Designing a minibinder against a Paenibacillus SpoOB domain protein

The target was a SpoOB alpha-helical domain-containing protein from Paenibacillus, and the sequence used may be only one domain of it.

Target sequence: MSNAYGQDRVLDTTLEEGARQAVDDEKAGADLADPDSRLLRLFNHYRHDWMNDIQLLMAYVQLKKYDKLPPLMEKIKEKVRQEGYVSKLGIPSLIVYLLSFQSEVKELELEISMNEEIRLPELQNPSAAAVALIQALECFKEEARSFADGQGLLDLHLSRDEEASRLTIAIQYEGPYAVERMKGREAALTAGLGSTGAVQFGAVYCEGKAVWTSEWRYAE

Its site had two contrasting parts. A helical face offered the nonpolar surfaces of L56, Y60 and L63, bordered by N52, Q55, K65, K68 and K75. A stretch of strands carried the acids E109, E111, D155 and E174, along with L153. The starting design was a minibinder of 93 residues.

Starting sequence: SARLVRLLDEALERFARTGEPPELDVYDEDTGAYLYLDIRRGPDGRTYAVQVIFDSPNNSSAARRARLRIRRLFRRYARRNPDLNLLYRVLNG

Here is the predicted structure of the unmutated complex.
């Protein structure tokens, strides 16, 4: 192939895939509920994501920027490791929600990180934790969408404290938000938690940044 | 950052006005990110392949925000210039 950059660029129709996915979600409310359609959207998203990584490696070789390859390869390896951790969380409806959030919510860039394999069914109340996490992410999604130029960063971190036998779920948001509206959403979420399990919840609000933290006990 | 987005926007606008393929090879200290723009004419002389590489080794918050803005800029540019017969690819590291 004598025109590697030119030929690779014929896949340019994927450039607008994210915008079309958001429009398709609005148009096809019933299709959003269809498991097969969701599976196909996720498959196509990860296929395009994998192709991006391959094409970037090829581009750096073509540009003779070989010093960029090792750091890029380490980032790709870490991304795959985190995807593996997400796939092993143990609650399929939550896993699909998280993957769909990453691929289809365009107002926020969600990054998920774990330092080890975490299995949510080992918690005292796994379903309550999954529901609370989904509700929390929906709160930030709704808040980001209320701003016309909504763009934000959302970091979800799960960590296990083996000595305390607790799981910490931390959500860090960077972007515009109305503090009183978010405090109202926080209050509504935590009111629902009080009857369902042993949970500690904290929130910190700063200019352009909000952090929600919850703790969940492991089963004995 | 605003700098990387502004440089990309200026390069794309200049290309749309003049038809001359620009080149960008930029490091931005504020984001810790690299931006490469390469536009090449296809063998038929009628198509253009546009490749943007945005690579943030440190994945800073500033770089992540710039990536979102670059993605929106590229979508807008493609919509505004349908007659240029452009094939676009944005590669993110």
């Amino acid at each position: 192939m004598s025109n590697a950059y030119g030929q690779d660029r014929v896949l340019d129709t994927t450039l607008e895939e994210g915008a079309r996915q958001a429009v398709d979600d609005e148009k096809a409310g019933a299709d959003l509920a269809d498991p097969d359609s969701r599976l196909l959207r996720l498959f196509n998203h990860y296929r395009h994501d994998w192709m991006n990584d391959i094409q970037l490696l090829m581009a750096y070789v073509q540009l003779k920027k070989y010093d960029k390859l090792p750091p890029l390869m380490e980032k790709i390896k870490e991304k795959v490791r985190q995807e593996g951790y997400v796939s092993k969380l143990g609650i399929p409806s939550l896993i699909v929600y998280l993957l769909s959030f990453q691929s289809e919510v365009k107002e926020l860039e969600l990054e998920i990180s774990m330092n080890e394999e975490i299995r949510l069914p080992e918690l005292q109340n796994p379903s309550a934790a999954a529901v609370a996490l989904i509700q929390a992410l929906e709160c930030f999604k709704e808040e980001a969408r209320s701003f016309a130029d909504g763009q934000g960063l959302l970091d979800l971190h799960l960590s296990r404290d083996e000595e305390a036998s607790r799981l910490t779920i931390a959500i860090q948001y960077e972007g515009p938000y109305a503090v009183e509206r978010m405090k109202g959403r926080e209050a509504a979420l935590t009111a629902g938690l009080g009857s369902t399990g042993a949970v500690q919840f904290g929130a910190v609000y700063c200019e352009g940044k909000a952090v929600w933290t919850s703790e969940w006990r492991y089963a004995e | 950052s605003a700098r990387l987005v502004r440089l990309l926007d200026e390069a794309l606008e200049r290309f749309a006005r003049t038809g001359e393929p620009p080149e960008l090879d930029v490091y931005d200290e504020d984001t810790g990110a690299y931006l490469y723009l390469d536009i090449r004419r296809g063998p038929d002389g009628r198509t253009y392949a546009v490749q943007v590489i945005f690579d943030s080794p440190n994945n800073s918050s500033a770089a992540r925000r710039a990536r979102l803005r670059i993605r929106r800029l590229f979508r807008r540019y493609a919509r505004r210039n349908p007659d240029l017969n452009l094939l676009y690819r944005v590669l993110n590291g």

The binder's strands lay against the helical face, using D25, Y34, Y36, I53, D55, R89 and L91, while its second helix presented R64, R65 and R67 to the acids. All structures and outcomes here were predicted computationally, and none was checked by experiment. Mutations always refer to the binder, and each design was made from, and compared with, the best one so far, called the parent.

After R64K+F74Y+R75K, predicted binding was worse than the parent's. Binder R64 had formed salt bridges with target E109, E111 and D155 and a hydrogen bond to the E109 backbone. Lysine kept the bridges to E111 and D155 but lost E109, plausibly because its single amino group cannot span as many partners as arginine's broad guanidinium. The other two new residues only grazed the target.

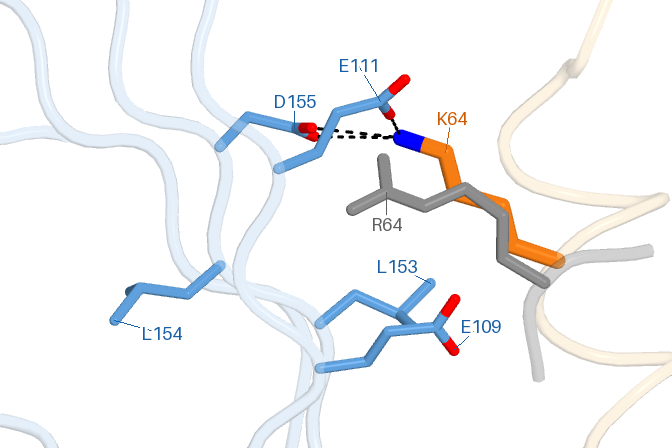
R64K beside target E109, E111, L153 and D155, with the old side chain in gray, the new one in orange and target residues in blue. These views use one predicted model apiece and draw its polar contacts as dashes; a bond that most other predictions lack is treated as absent in the text.

Against the target, F74Y+N92K made for an essentially unchanged binder in the prediction. Binder position 74 had no steady contact either way. Position 92 lost its backbone hydrogen bond to target N52, but in the shifted pose binder D55 gained a salt bridge with target K75, which may have compensated. The parent was kept.

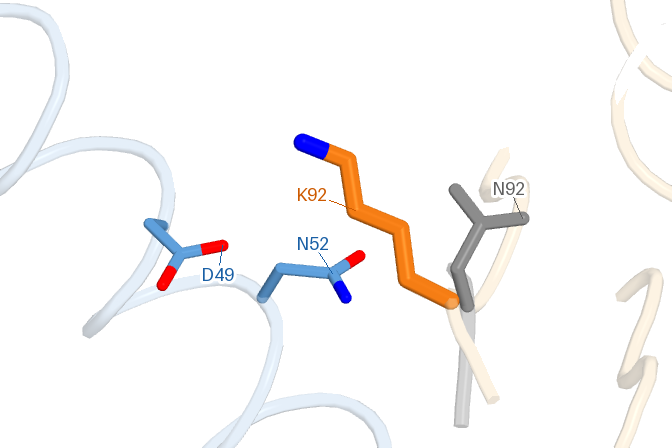
N92K with target D49 and N52.

Introducing R40I+R65K+L91Y lowered the predicted affinity sharply. Binder L91 had rested against target N52, Q55 and L56, and the bulkier tyrosine kept only Q55 and L56. Lysine at binder position 65 preserved the contacts with target L153 and E174, while I40 brushed target Y5. The pose shifted, and binder R64 lost its salt bridge to target E109. These modest changes did not fully explain so large a drop.

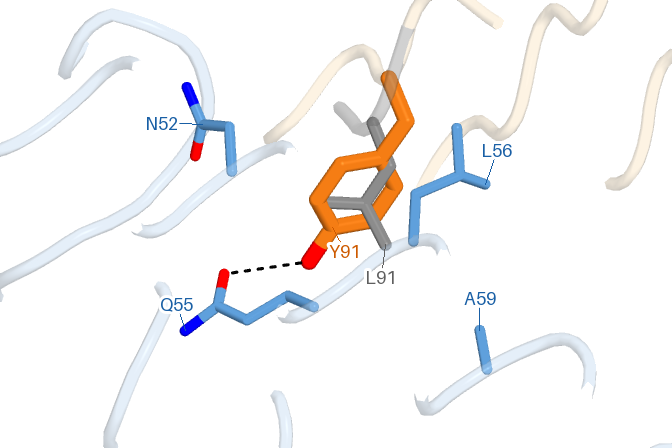
L91Y among target N52, Q55, L56 and A59.

On the prediction, D25Y+R65H+R89M would make binding much weaker. Binder D25 had paired with target K65, binder R65 with target E174, and binder R89 had hydrogen-bonded to target Q55 and the D8 backbone. The variant could not be placed reliably, so its contacts were unknown. Removing charged groups across the interface at once was a likely cause.

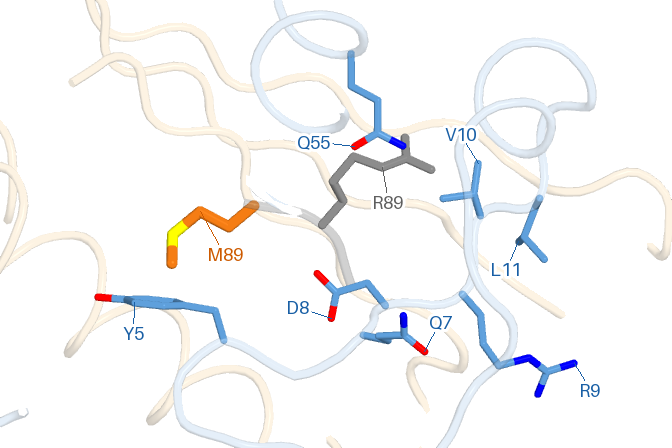
R89M with target Q55 and nearby residues including D8, R9 and V10.

Engineered into the parent, Q51W+Y88V+R89N greatly loosened the modelled binding. Again no trustworthy pose emerged. Binder Q51 and Y88 had only skimmed target A59 and L15, so R89 was the main contact replaced. Asparagine may have been too short to stand in for it, although the large tryptophan could also have interfered.

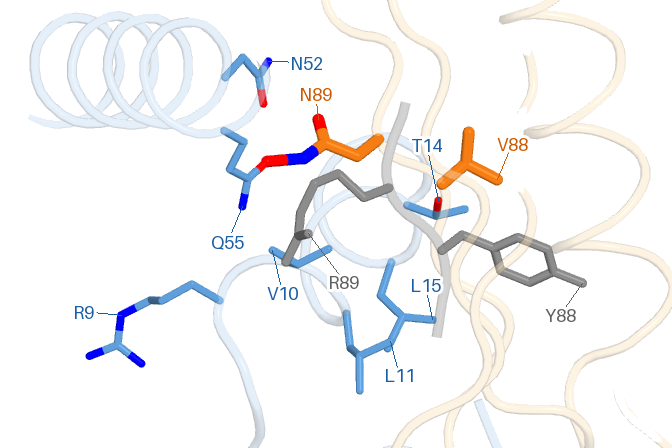
R89N and Y88V near target R9, V10, L15, N52 and Q55.

Predicted binding after R40F+R64W was far worse than the parent's. Binder R40 had no steady target contact, whereas R64 sat among the target's acids. The resulting pose was uncertain, but an uncharged tryptophan cannot form salt bridges. As with lysine, the result suggested that this spot suited arginine in particular.

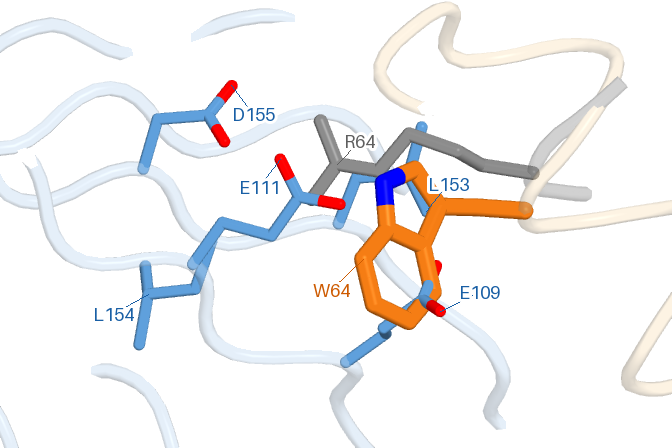
R64W, laid onto the parent's pose, with target E109, E111, L153 and D155.

The pair R40G+L87I made for a much worse binder in the model. Neither position had held a steady contact before. Now G40 grazed target R9, I87 leaned on T13, and in the shifted pose binder Y36 left target Y60. Glycine favors strands poorly and may have unsettled the binder's sheet. Every R40 replacement so far had come with a large loss, though always alongside other mutations.

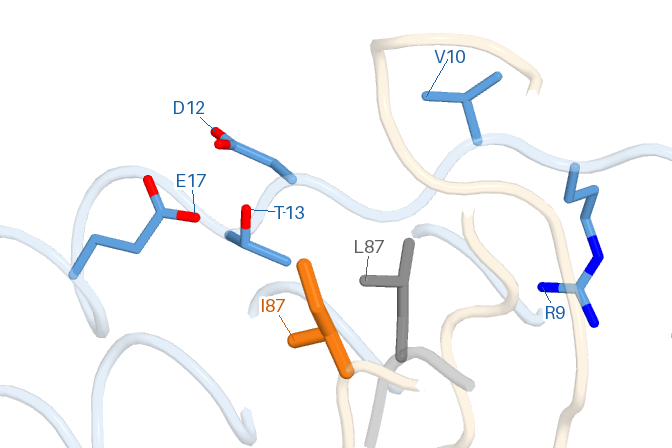
L87I near target R9, V10, D12, T13 and E17.

Introducing R67K+F74W+L91R lowered the computed affinity. Binder K67 kept the salt bridge to target E109, and W74 just reached T14. Arginine at 91 retained only target L56, and the backbone hydrogen bonds from binder N92 and G93 to target N52 and K75 disappeared. A long, charged side chain probably fitted this partly nonpolar patch less well than leucine.

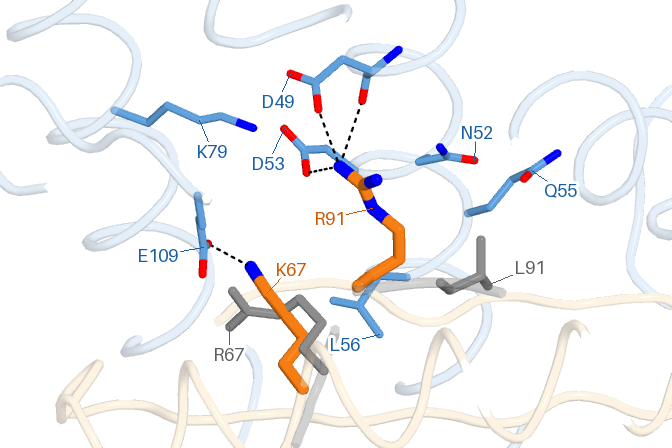
L91R and R67K with target residues including N52, Q55, L56 and E109.

According to the prediction, D25Y+R69L would weaken binding. Tyrosine exchanged binder D25's salt bridge with target K65 for a glancing touch, and L69 lost the arginine's faint contact with target Q151. Binder Y36 also slipped off target Y60. The missing charge pair was the simplest explanation.

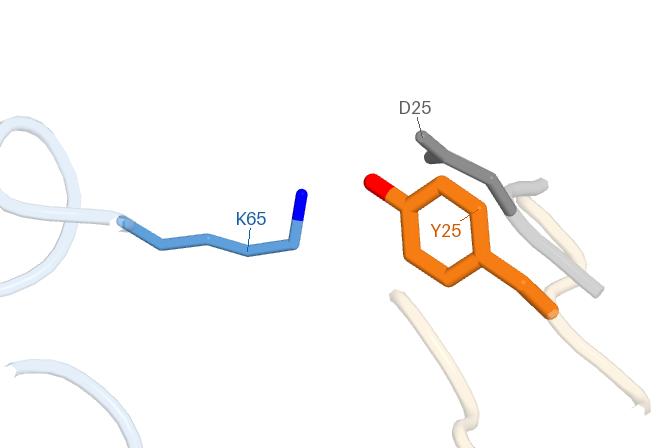
D25Y beside target K65.

Built into the parent, N59F+Y88H+V90H roughly preserved the predicted binding. Binder position 59 traded a hydrogen bond to target E111 for contact with target K75, whose long hydrocarbon stem can support a ring. Both histidines stayed peripheral. Binder Y34 took over target Y60 and K65 from Y36, which moved to target L63. Gains and losses apparently balanced, and the parent stayed.

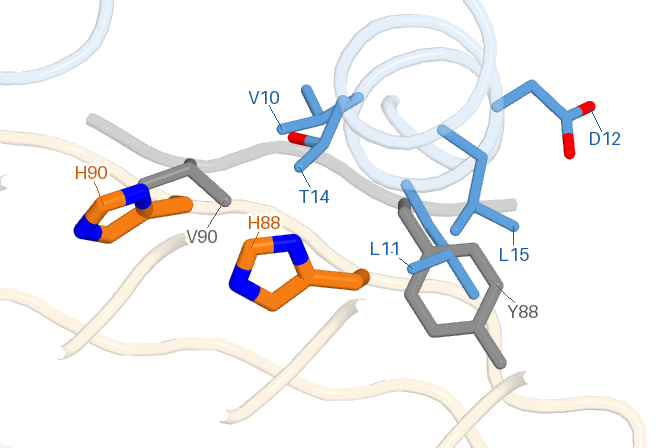
Y88H and V90H near target V10, L11, D12, T14 and L15.

Predicted binding after L24I+Y77F+L87K was better than the parent's. None of these binder positions had held a steady target contact, and the only new one put K87 near target R9, an unfavorable meeting of like charges. Direct contacts therefore did not explain the gain. The pose shifted, with binder Y34 settling on target Y60 and K65 and Y36 on L63, but the preceding design had done that without benefit. All three mutations were carried into the new parent.

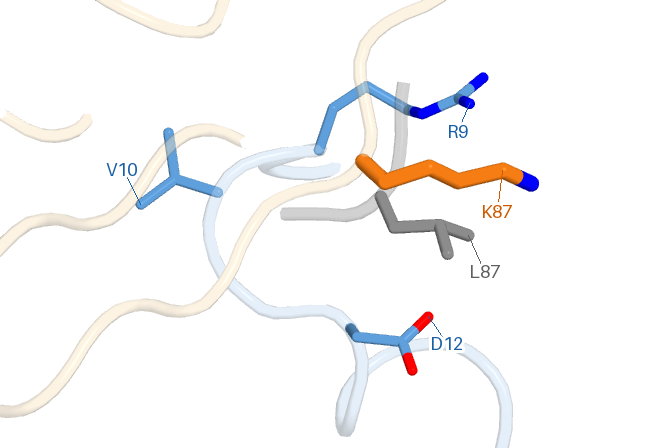
L87K near target R9, V10 and D12.

Against the target, Y36K+L91Q made for a worse predicted binder. Lysine at 36 gave up the tyrosine's contact with target L63. Glutamine at 91 hydrogen-bonded to target N52 but left Q55 and L56, and the binder adopted a different pose. Both mutations put polar groups where the target offered a leucine, which probably cost nonpolar packing.

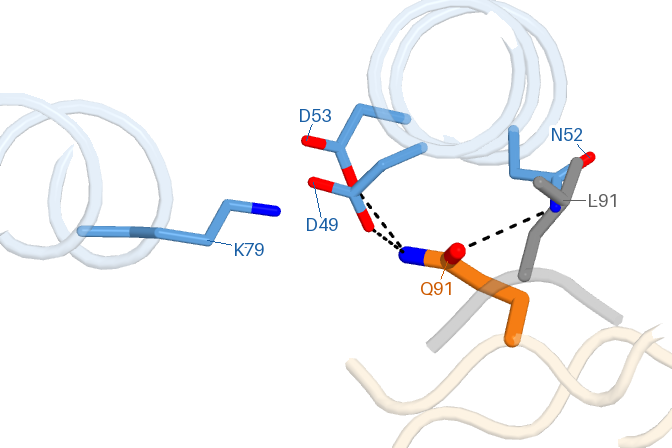
L91Q, with the parent laid onto the new pose, near target D49, N52, D53 and K79.

Introducing D25T+N59F+Y88S cut the predicted affinity heavily. Binder T25 lost the salt bridge to target K65, F59 kept contact with target K75 but could not hydrogen-bond to E111, and S88 remained marginal. Binder Y34 also left target K65, and I53 left Y60. Since N59F had been tolerated in other company, suspicion fell more on the lost aspartate or the lost ring at 88.

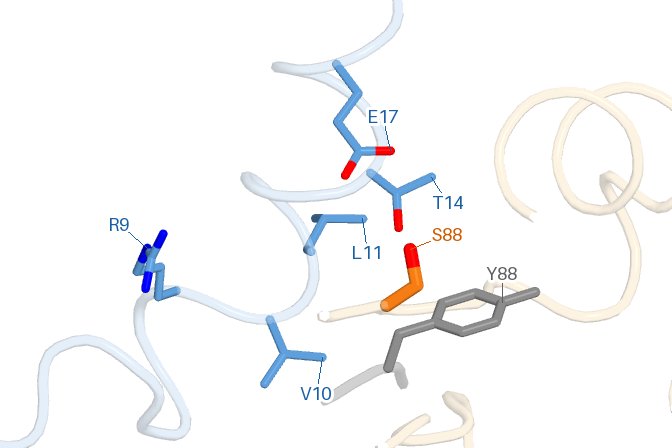
Y88S near target R9, V10, L11, T14 and E17.

On the prediction, A49L+S56A would make binding stronger. Binder position 49 made no steady target contact before or after. Position 56 kept its hydrogen bond to target K75, which used the backbone and needed no serine hydroxyl. In the shifted pose, binder D55 formed a salt bridge with target K75, and binder R64 and R65 reached the backbones of target L154 and Q151, although R67 lost E109. The benefit seemed indirect and could not be assigned to either mutation. Both were carried forward.

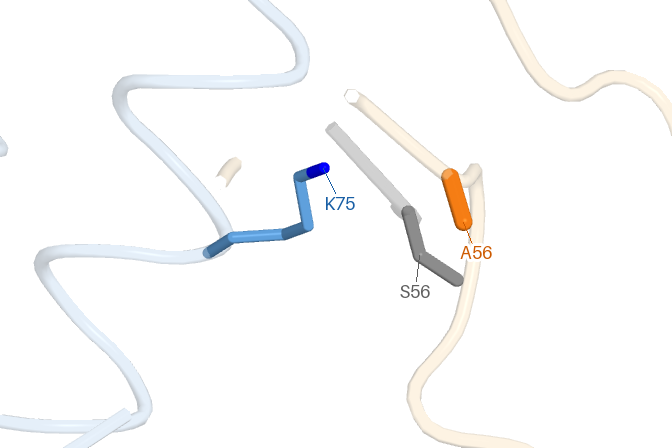
S56A beside target K75.

Engineered into this parent, E20V+N92Q loosened the modelled binding greatly. Binder position 20, in a loop, had no steady target contact in either form, and Q92 kept the backbone hydrogen bond to target N52. The contacts offered no explanation for the loss.

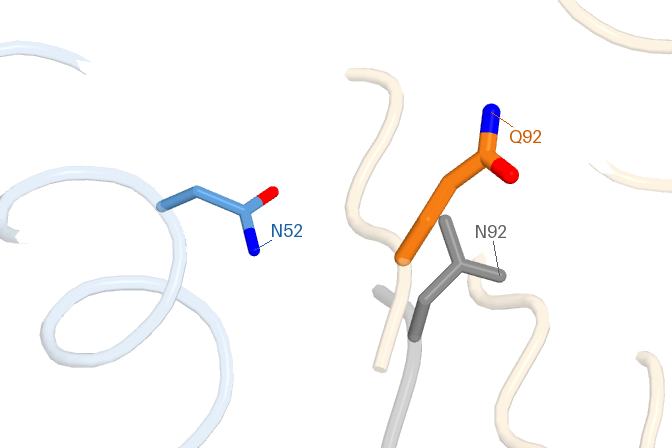
N92Q beside target N52.

The best design overall was thus the starting binder with L24I+A49L+S56A+Y77F+L87K. Its interface was modelled with confidence, and it was predicted to bind far better than the start.

Final sequence: SARLVRLLDEALERFARTGEPPEIDVYDEDTGAYLYLDIRRGPDGRTYLVQVIFDAPNNSSAARRARLRIRRLFRRFARRNPDLNLKYRVLNG

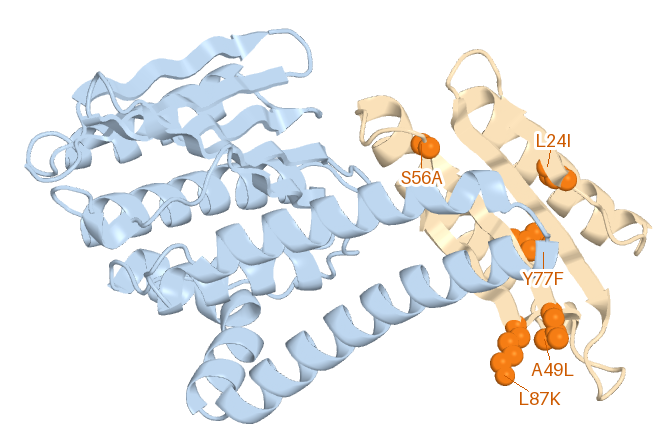
The final complex, with the target in pale blue, the binder in pale orange and the side chains that differ from the start as orange spheres.

Taken together, the predictions favored a binder matched to both parts of the site. Facing target E109, E111, D155 and E174, they favored arginines at binder positions 64 and 65, supported by hydrogen bonds from N59 and S61. On the helical face, they favored aromatic Y34 and Y36 and aliphatic I53 and L91 over target L56, Y60 and L63. Binder D25 and D55 supplied acids for target K65 and K75, and R89 lay against target Q55.

The predictions argued against replacing binder D25, R64 or R89, against tyrosine or polar residues at 91, and against disturbing R40 despite its lack of steady contacts. Since mutations always came in groups, each of these lessons was an inference. The predicted gains came from keeping the main contacting side chains and making mostly conservative or nonpolar changes around them.